# Minibinder design against a DUF2097 domain-containing protein

The target was a DUF2097 domain-containing protein from Methanobacteriaceae.

Target sequence: MEKILKMDCDEAISYVKDNVNDYDYLELSYNRVFTPGEVISVETDHLKGKDVCNVMIQVKGDTVRNTILIDLEEVKDDLIEMRHVPKDKEEGILIEIERCEI

Starting binder sequence: SEELRRFMEELLVEYGEELAEAKRKGESLKHVVRELKRRFYRKLREMLPDVSVEELNRYLHEFFSRMEVILEEVEAQN

Here is the predicted structure of the unmutated complex.
Amino acid sequence: MEKILKMDCDEAISYVKDNVNDYDYLELSYNRVFTPGEVISVETDHLKGKDVCNVMIQVKGDTVRNTILIDLEEVKDDLIEMRHVPKDKEEGILIEIERCEI
Amino acid sequence: SEELRRFMEELLVEYGEELAEAKRKGESLKHVVRELKRRFYRKLREMLPDVSVEELNRYLHEFFSRMEVILEEVEAQN
Repeated sequence: MEKILKMDCDEAISYVKDNVNDYDYLELSYNRVFTPGEVISVETDHLKGKDVCNVMIQVKGDTVRNTILIDLEEVKDDLIEMRHVPKDKEEGILIEIERCEI
Repeated sequence: SEELRRFMEELLVEYGEELAEAKRKGESLKHVVRELKRRFYRKLREMLPDVSVEELNRYLHEFFSRMEVILEEVEAQN
């Protein structure tokens, strides 16, 4: 049975930083966008006073071309849901995200 | 932009050689491609620290499209 976690947007970004690894499956739902795919990397940075959490995802399929970069900090106010399946597991974790103010 | 274009051309040659070598060694090309994607992203961030994710994605799409052609050529070698 799939586990359900509830958290706010900052906690969701922390979850990704702490728990999402190369080859994991991740579905991101934000701002009417649905991005399902296999994670290539999660990289964090702090540039010019701004936090960055860049997730590189190979969106459904094995083509090199179908790979995108999403900065979770940039879209964090629009995040509504994530589904994470660690590479060695069959069951995922559904993450319901409470909107952060402003 | 001519400097970035030349940089990308040089990396494509280097990465193509790495893919060909990996195939000769019987290594997983899927794993090597993923590592090369991460490596290119890091180099791109170093060269272009102030550009938006939208602009980075345009460069990533261009470069990865060309990597795909090279990968297909390497995979076709017997």

All structures and effects reported here were predicted by a structural model and, though plausible, have not been checked by experiment.

1. R45L+H61N was made on the starting design, the first template. Binder Arg45, in helix 2, only grazed target Asp45, Leu47 and Asn54, and His61, in helix 3, lay just within reach of target Arg65. Computed binding went down sharply, and the mutant could not be placed reliably on the target. Such slight contacts did not explain so large a loss.

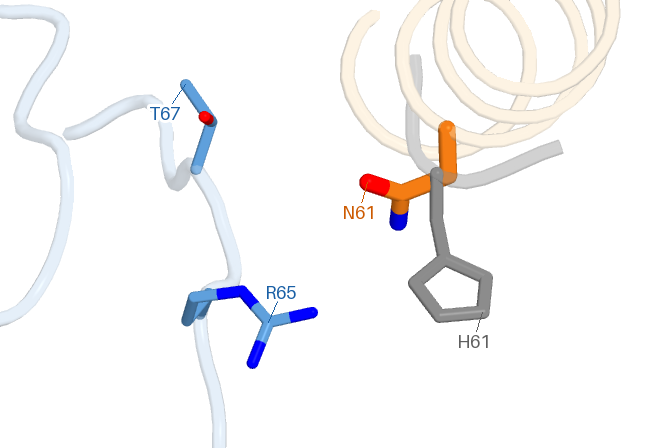
H61N near target Arg65 and Thr67, with the old side chain in gray, the new one in orange and target residues in blue. Dashes in these pictures mark polar contacts in a single prediction; the text counts only contacts that most of the models share.

2. R34V+K37P altered the middle of helix 2. Binder Arg34 formed salt bridges with target Asp22 and Glu38, rested on Tyr23 and Ile40, and hydrogen-bonded to the Val39 backbone. Binder Lys37 lay against target Ile40 and Val64 and hydrogen-bonded to Gln58 and Thr67. The mutant underperformed badly in silico, with no dependable binding mode. Neither new side chain could supply those polar bonds, and proline probably disturbed the helix too.

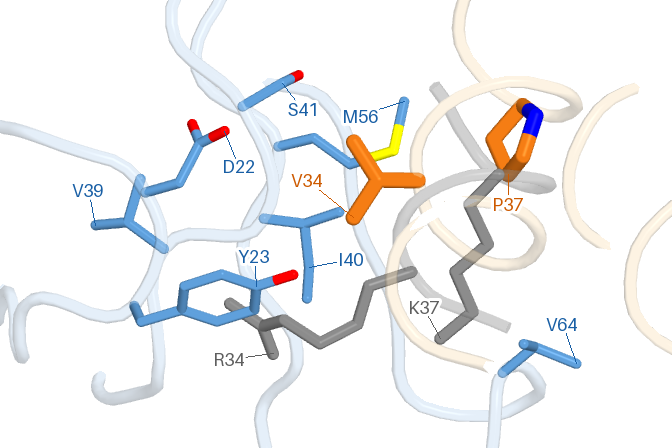
R34V+K37P with target Asp22, Tyr23, Ile40 and Val64.

3. F64L+L71W changed helix 3, where binder Phe64 sat on target Met56, Val64 and Thr67, and Leu71 merely brushed target Val64. Predicted binding was greatly reduced. Leu64 touched target Val64 and Arg65 but no longer reached Met56 or Thr67, while Trp71 found no lasting partner. Leucine may have been too small to cover the patch beneath the ring.

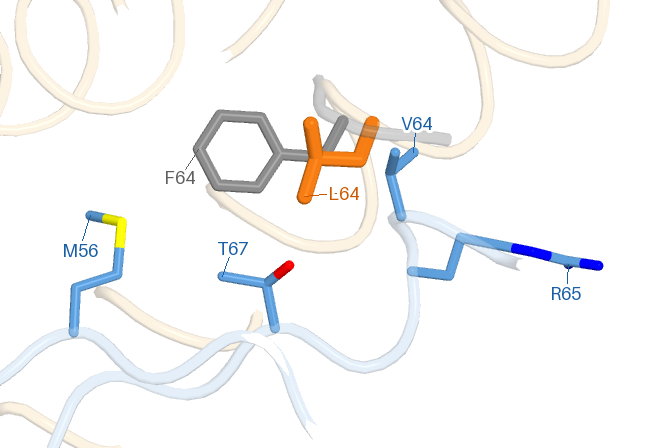
F64L with target Met56, Val64, Arg65 and Thr67.

4. In R38Y+L56V, the outgoing binder Arg38 of helix 2 paired with target Asp22, hydrogen-bonded to the Ile40 backbone and lay along Ile40 and Ser41. Binder Leu56, in helix 3, touched target Leu69. Computed binding went down. Tyr38 kept the packing but neither polar bond, and Val56 still met target Leu69. The missing charge and backbone bond were a likely cost, although the shorter valine may have contributed.

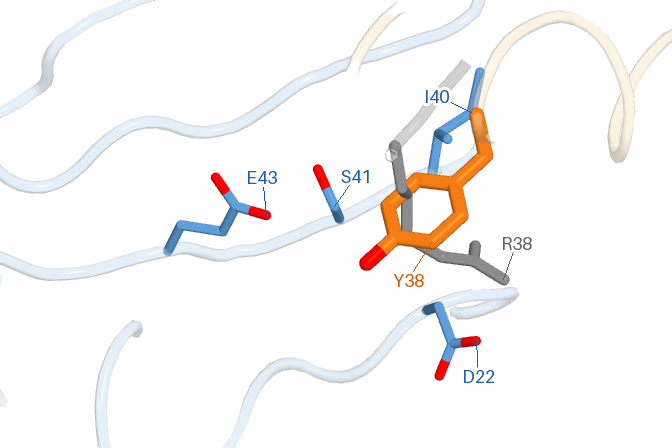
R38Y with target Asp22, Ile40 and Ser41.

5. H31I+E68M replaced binder His31 in helix 2, which hydrogen-bonded to target Tyr23, and Glu68 in helix 3, which formed a salt bridge with target Arg65. This mutant fell far behind the template in silico, and its position on the target was uncertain. Both replacements put hydrophobic side chains where polar partners had been, which presumably suited these edges of the site poorly.

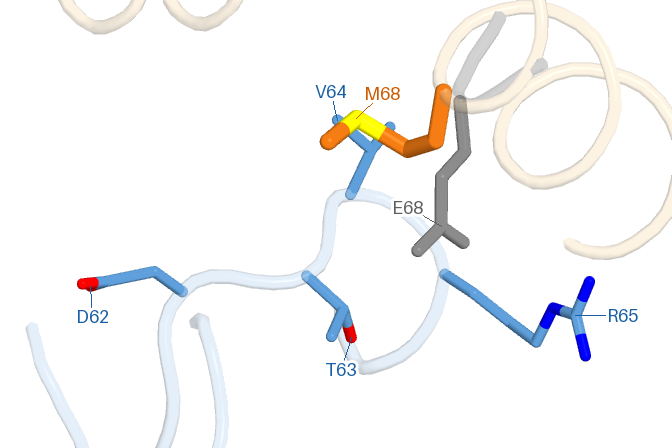
E68M, with the mutant laid onto the template's pose, beside target Thr63, Val64 and Arg65.

6. K30D+Y41K involved separate parts of helix 2. Binder Lys30 lay on target Tyr23 and paired with Glu38. Binder Tyr41 covered target Glu43, Met56 and Leu69 and hydrogen-bonded to Asn54. Predicted binding was much reduced. The binder shifted, with Asp30 now meeting target Arg99, and Lys41 reaching target Ser29 and the backbone of Asn31 and Val33. Placing an acid opposite target Glu38 and removing a central ring could each have undermined the original arrangement.

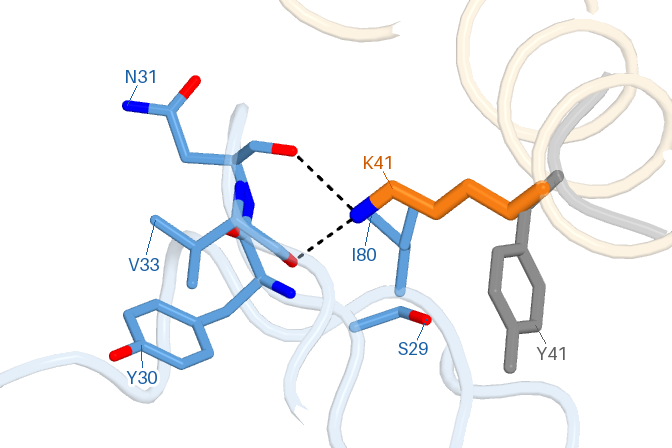
Y41K, with the old binder laid onto the mutant's pose, among target Ser29, Asn31 and Val33.

7. N57H+S65Y was confined to helix 3. Binder Asn57 touched target Leu69 and hydrogen-bonded to its backbone, whereas Ser65 hardly reached target Arg65. Computed binding dropped steeply, and no trustworthy complex emerged. Histidine may have been unable to match asparagine's fit against the edge of the target strand, though the bulky tyrosine could also have interfered.

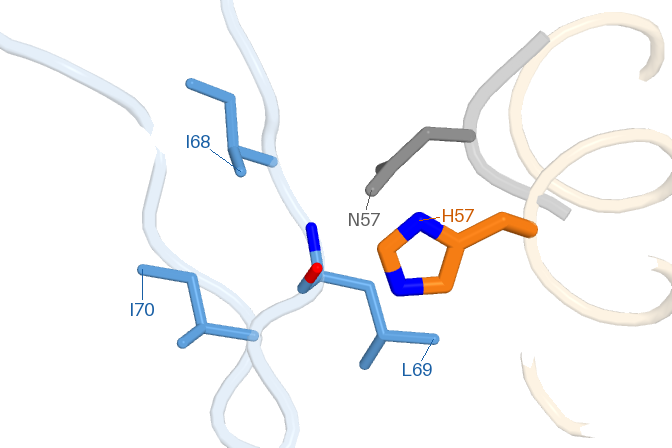
N57H with target Ile68, Leu69 and Ile70.

8. L56I+F64Y made conservative replacements at binder Leu56, which touched target Leu69, and Phe64, which lay over target Met56, Val64 and Thr67. The mutant did far worse than the template in silico and had no well-defined placement. The hydrophobic core seemed sensitive to small differences, perhaps to an added hydroxyl with no partner or to a side chain branching closer to the helix backbone.

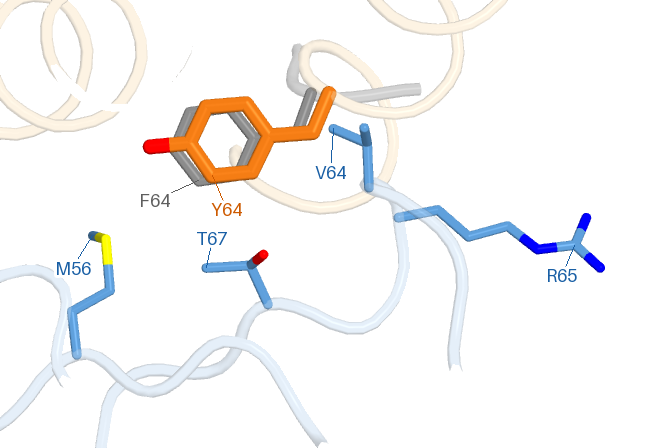
F64Y with target Met56, Val64 and Thr67.

9. R34H+K37Q returned to binder Arg34, with its salt bridges to target Asp22 and Glu38, and Lys37, with its hydrogen bonds to target Gln58 and Thr67. Predicted binding was improved, and the mutant became the template. His34 rested on target Tyr23 and Ile40 and hydrogen-bonded to Gln58, while Gln37 kept the bond to target Thr67. The salt bridges at position 34 were thus dispensable in this pairing. Compact polar side chains may have fitted better around target Ile40, but neither replacement was tested alone.

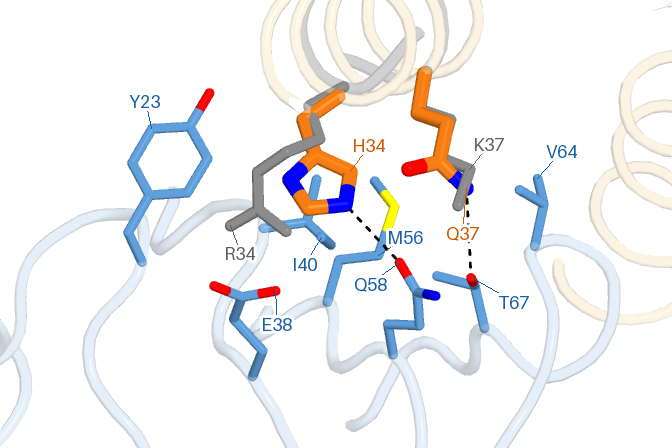
R34H+K37Q with target Tyr23, Ile40, Gln58 and Thr67.

10. Q37V+F64N removed binder Gln37, the hydrogen-bond partner of target Thr67, and the Phe64 ring that covered target Met56, Val64 and Thr67. Computed binding went down a long way. Val37 touched target Met56 but could not bond to Thr67, and Asn64 contacted only target Val64. New packing by binder Leu60 and Met67 apparently did not compensate for the lost ring and hydrogen bond.

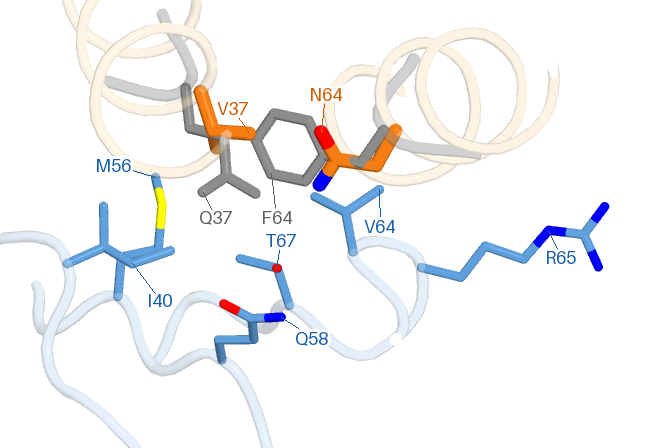
Q37V+F64N with target Met56, Val64 and Thr67.

11. K30Y+H31D changed the start of helix 2, where binder Lys30 paired with target Glu38 and His31 leaned on target Tyr23. The mutant outperformed the template in silico and took its place. Tyr30 lay against target Tyr23 and hydrogen-bonded to Glu38, while Asp31 had little contact with Tyr23. Further along, binder Gln37 gained a bond to the target Val64 backbone and Phe64 reached target Arg65. The gain may have come from the new aromatic contact or from a subtle reseating of the binder.

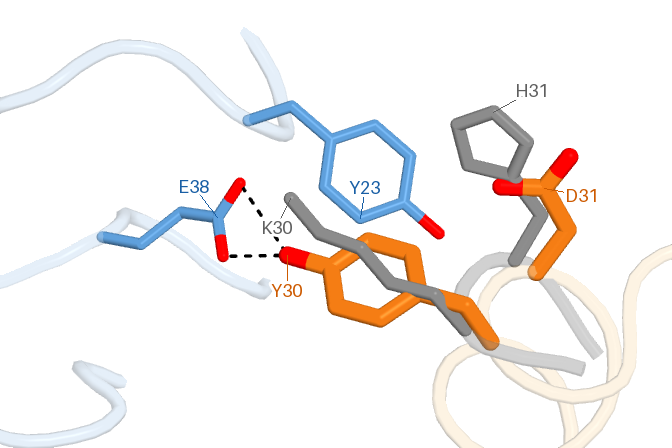
K30Y+H31D with target Tyr23 and Glu38.

12. L60K+L71Q replaced binder Leu60, which sat against target Leu69, and Leu71, which scarcely met target Val64, both in helix 3. Predicted binding was severely reduced, and the model gave no reliable pose. Lysine would have brought a charge into the hydrophobic cluster around target Leu69, a more obvious liability than glutamine at the rim.

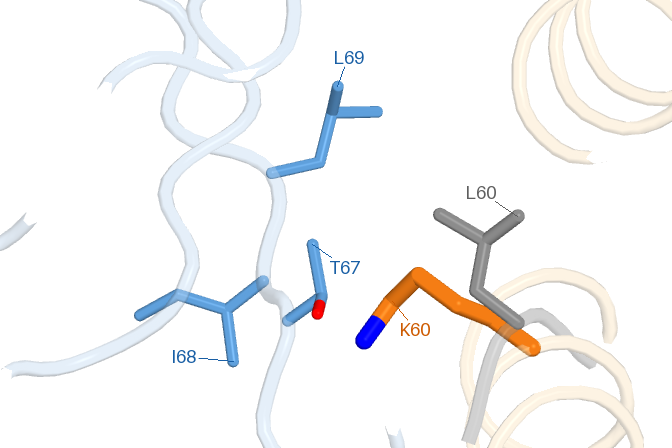
L60K, with the mutant laid onto the template's pose, beside target Thr67, Ile68 and Leu69.

13. R42L+N57L put leucine in place of binder Arg42, a helix 2 residue paired with target Glu43, and Asn57, which bonded to the target Leu69 backbone. Computed binding fell heavily. The leucines touched the same target residues, but the salt bridge and backbone bond were gone, as were binder Tyr30's contacts with target Tyr23 and Glu38. Packing alone seemed a poor substitute for these polar anchors.

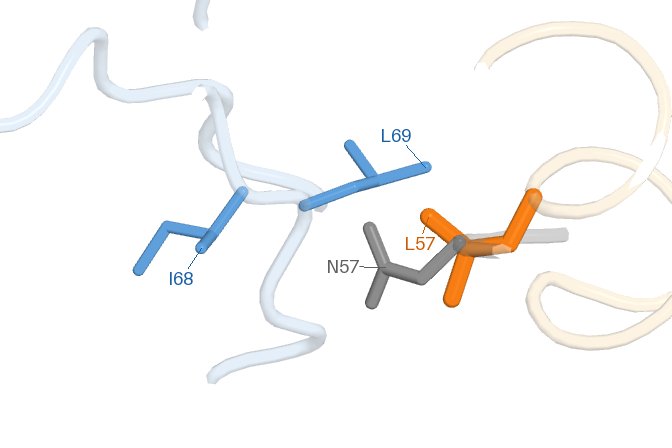
N57L with target Ile68 and Leu69.

14. Q37E+R38K altered neighbors in helix 2. Binder Gln37 hydrogen-bonded to target Thr67 and the Val64 backbone. Binder Arg38 paired with target Asp22, bonded to Tyr23 and the Ile40 backbone, and lay on Ile40 and Ser41. The mutant underperformed in silico. Glu37 still bonded to target Thr67 but not to the backbone, and Lys38 kept the salt bridge and the target Ser41 contact while losing its other bonds. Glutamate cannot normally donate hydrogen bonds and lysine lacks arginine's broad donor group, which probably explained the decline.

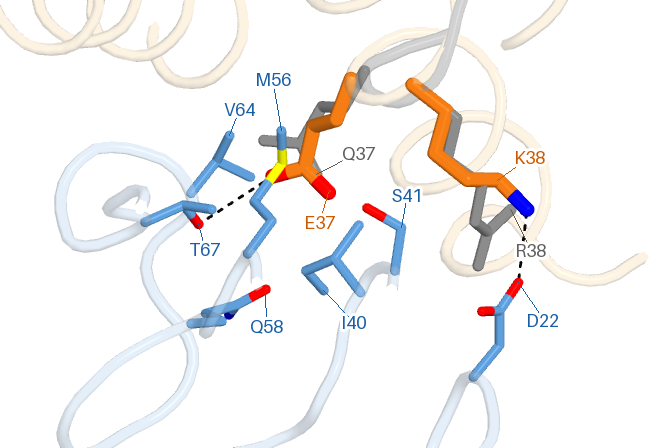
Q37E+R38K with target Asp22, Ile40, Val64 and Thr67.

15. L56V+L60H changed binder Leu56 and Leu60, which lay a helical turn apart against target Leu69. Predicted binding was reduced by a wide margin. Val56 held its contact, but His60 turned to target Met56, and binder Arg38 lost its bonds to target Tyr23 and the Ile40 backbone. Thinner hydrophobic cover over target Leu69 may have loosened the interface more widely.

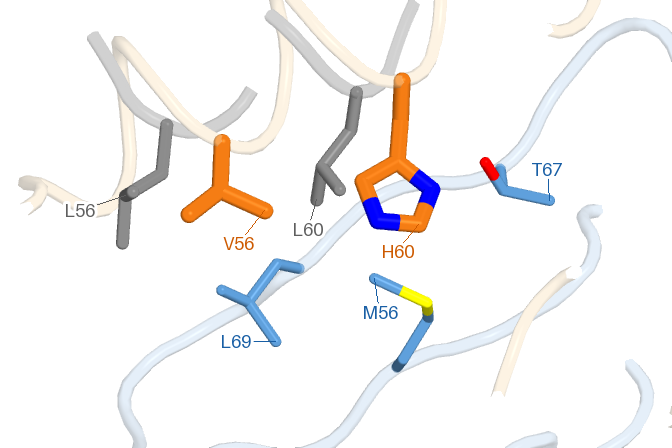
L56V+L60H with target Met56, Thr67 and Leu69.

16. Y30K+H61F restored the original lysine in place of binder Tyr30, which lay on target Tyr23 and bonded to Glu38. It also replaced binder His61, by then hydrogen-bonded to the target Arg65 backbone. Computed binding went up, making this mutant the new template. Lys30 regained its salt bridge with target Glu38 while touching Tyr23, and Phe61 rested against target Arg65. Binder Asp31 and His34 gained bonds to target Tyr23 and Asp22, respectively, although some other hydrogen bonds were lost. An aromatic face may have suited the long arginine side chain, but the restored salt bridge could also have helped.

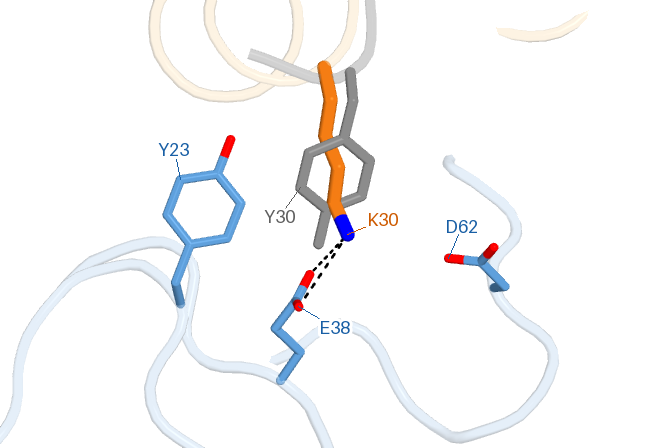
Y30K with target Tyr23, Glu38 and Asp62.

17. Y41F+L60S replaced binder Tyr41, which covered target Glu43, Asn54, Met56 and Leu69 and hydrogen-bonded to Asn54, and Leu60, which touched target Leu69. The mutant underperformed by a large margin in silico. Phe41 lay on target Met56, Ile68 and Leu69 without the hydrogen bond, Ser60 only skimmed target Thr67, and binder Leu56 lost its hold on target Leu69. Either the missing hydroxyl or the gap left by leucine could have unsettled the core.

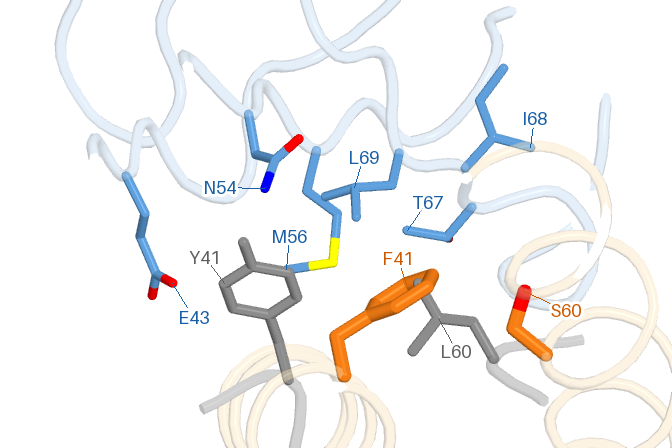
Y41F+L60S with target Asn54, Met56, Thr67 and Leu69.

The best design was mutant 16, which carried H31D+R34H+K37Q+H61F relative to the start. Its predicted binding was greatly improved, and its interface was modelled with confidence.

Final binder sequence: SEELRRFMEELLVEYGEELAEAKRKGESLKDVVHELQRRFYRKLREMLPDVSVEELNRYLFEFFSRMEVILEEVEAQN

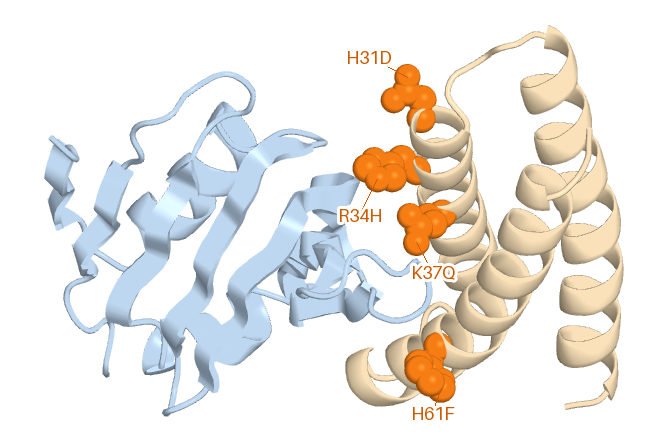
The final complex, with the target in pale blue, the binder in pale orange and side chains differing from the start as orange spheres.

The predictions favored a close hydrophobic fit over target Met56, Val64, Thr67 and Leu69. Binder Tyr41 and Phe64 supplied the rings, with Tyr41 also bonding to target Asn54, while Val53, Leu56 and Leu60 surrounded target Leu69. Every mutant that altered position 41, 56, 60 or 64 lost computed binding, even with conservative replacements. Because replacements always came in pairs, these preferences remained inferences.

Around that core, the model preferred specific polar partners: binder Asn57 for the target Leu69 backbone, Arg38 for target Asp22 and the Ile40 backbone, Gln37 for target Thr67, and Arg42 for target Glu43. The gains came around target Tyr23, Ile40 and Arg65, in designs with histidine at binder position 34 alongside Gln37, aspartate at 31, lysine or tyrosine at 30, and finally phenylalanine at 61. The predictions argued against proline within helix 2, an acid facing target Glu38, small or polar replacements in the hydrophobic core, and hydrophobic replacements of the polar anchors.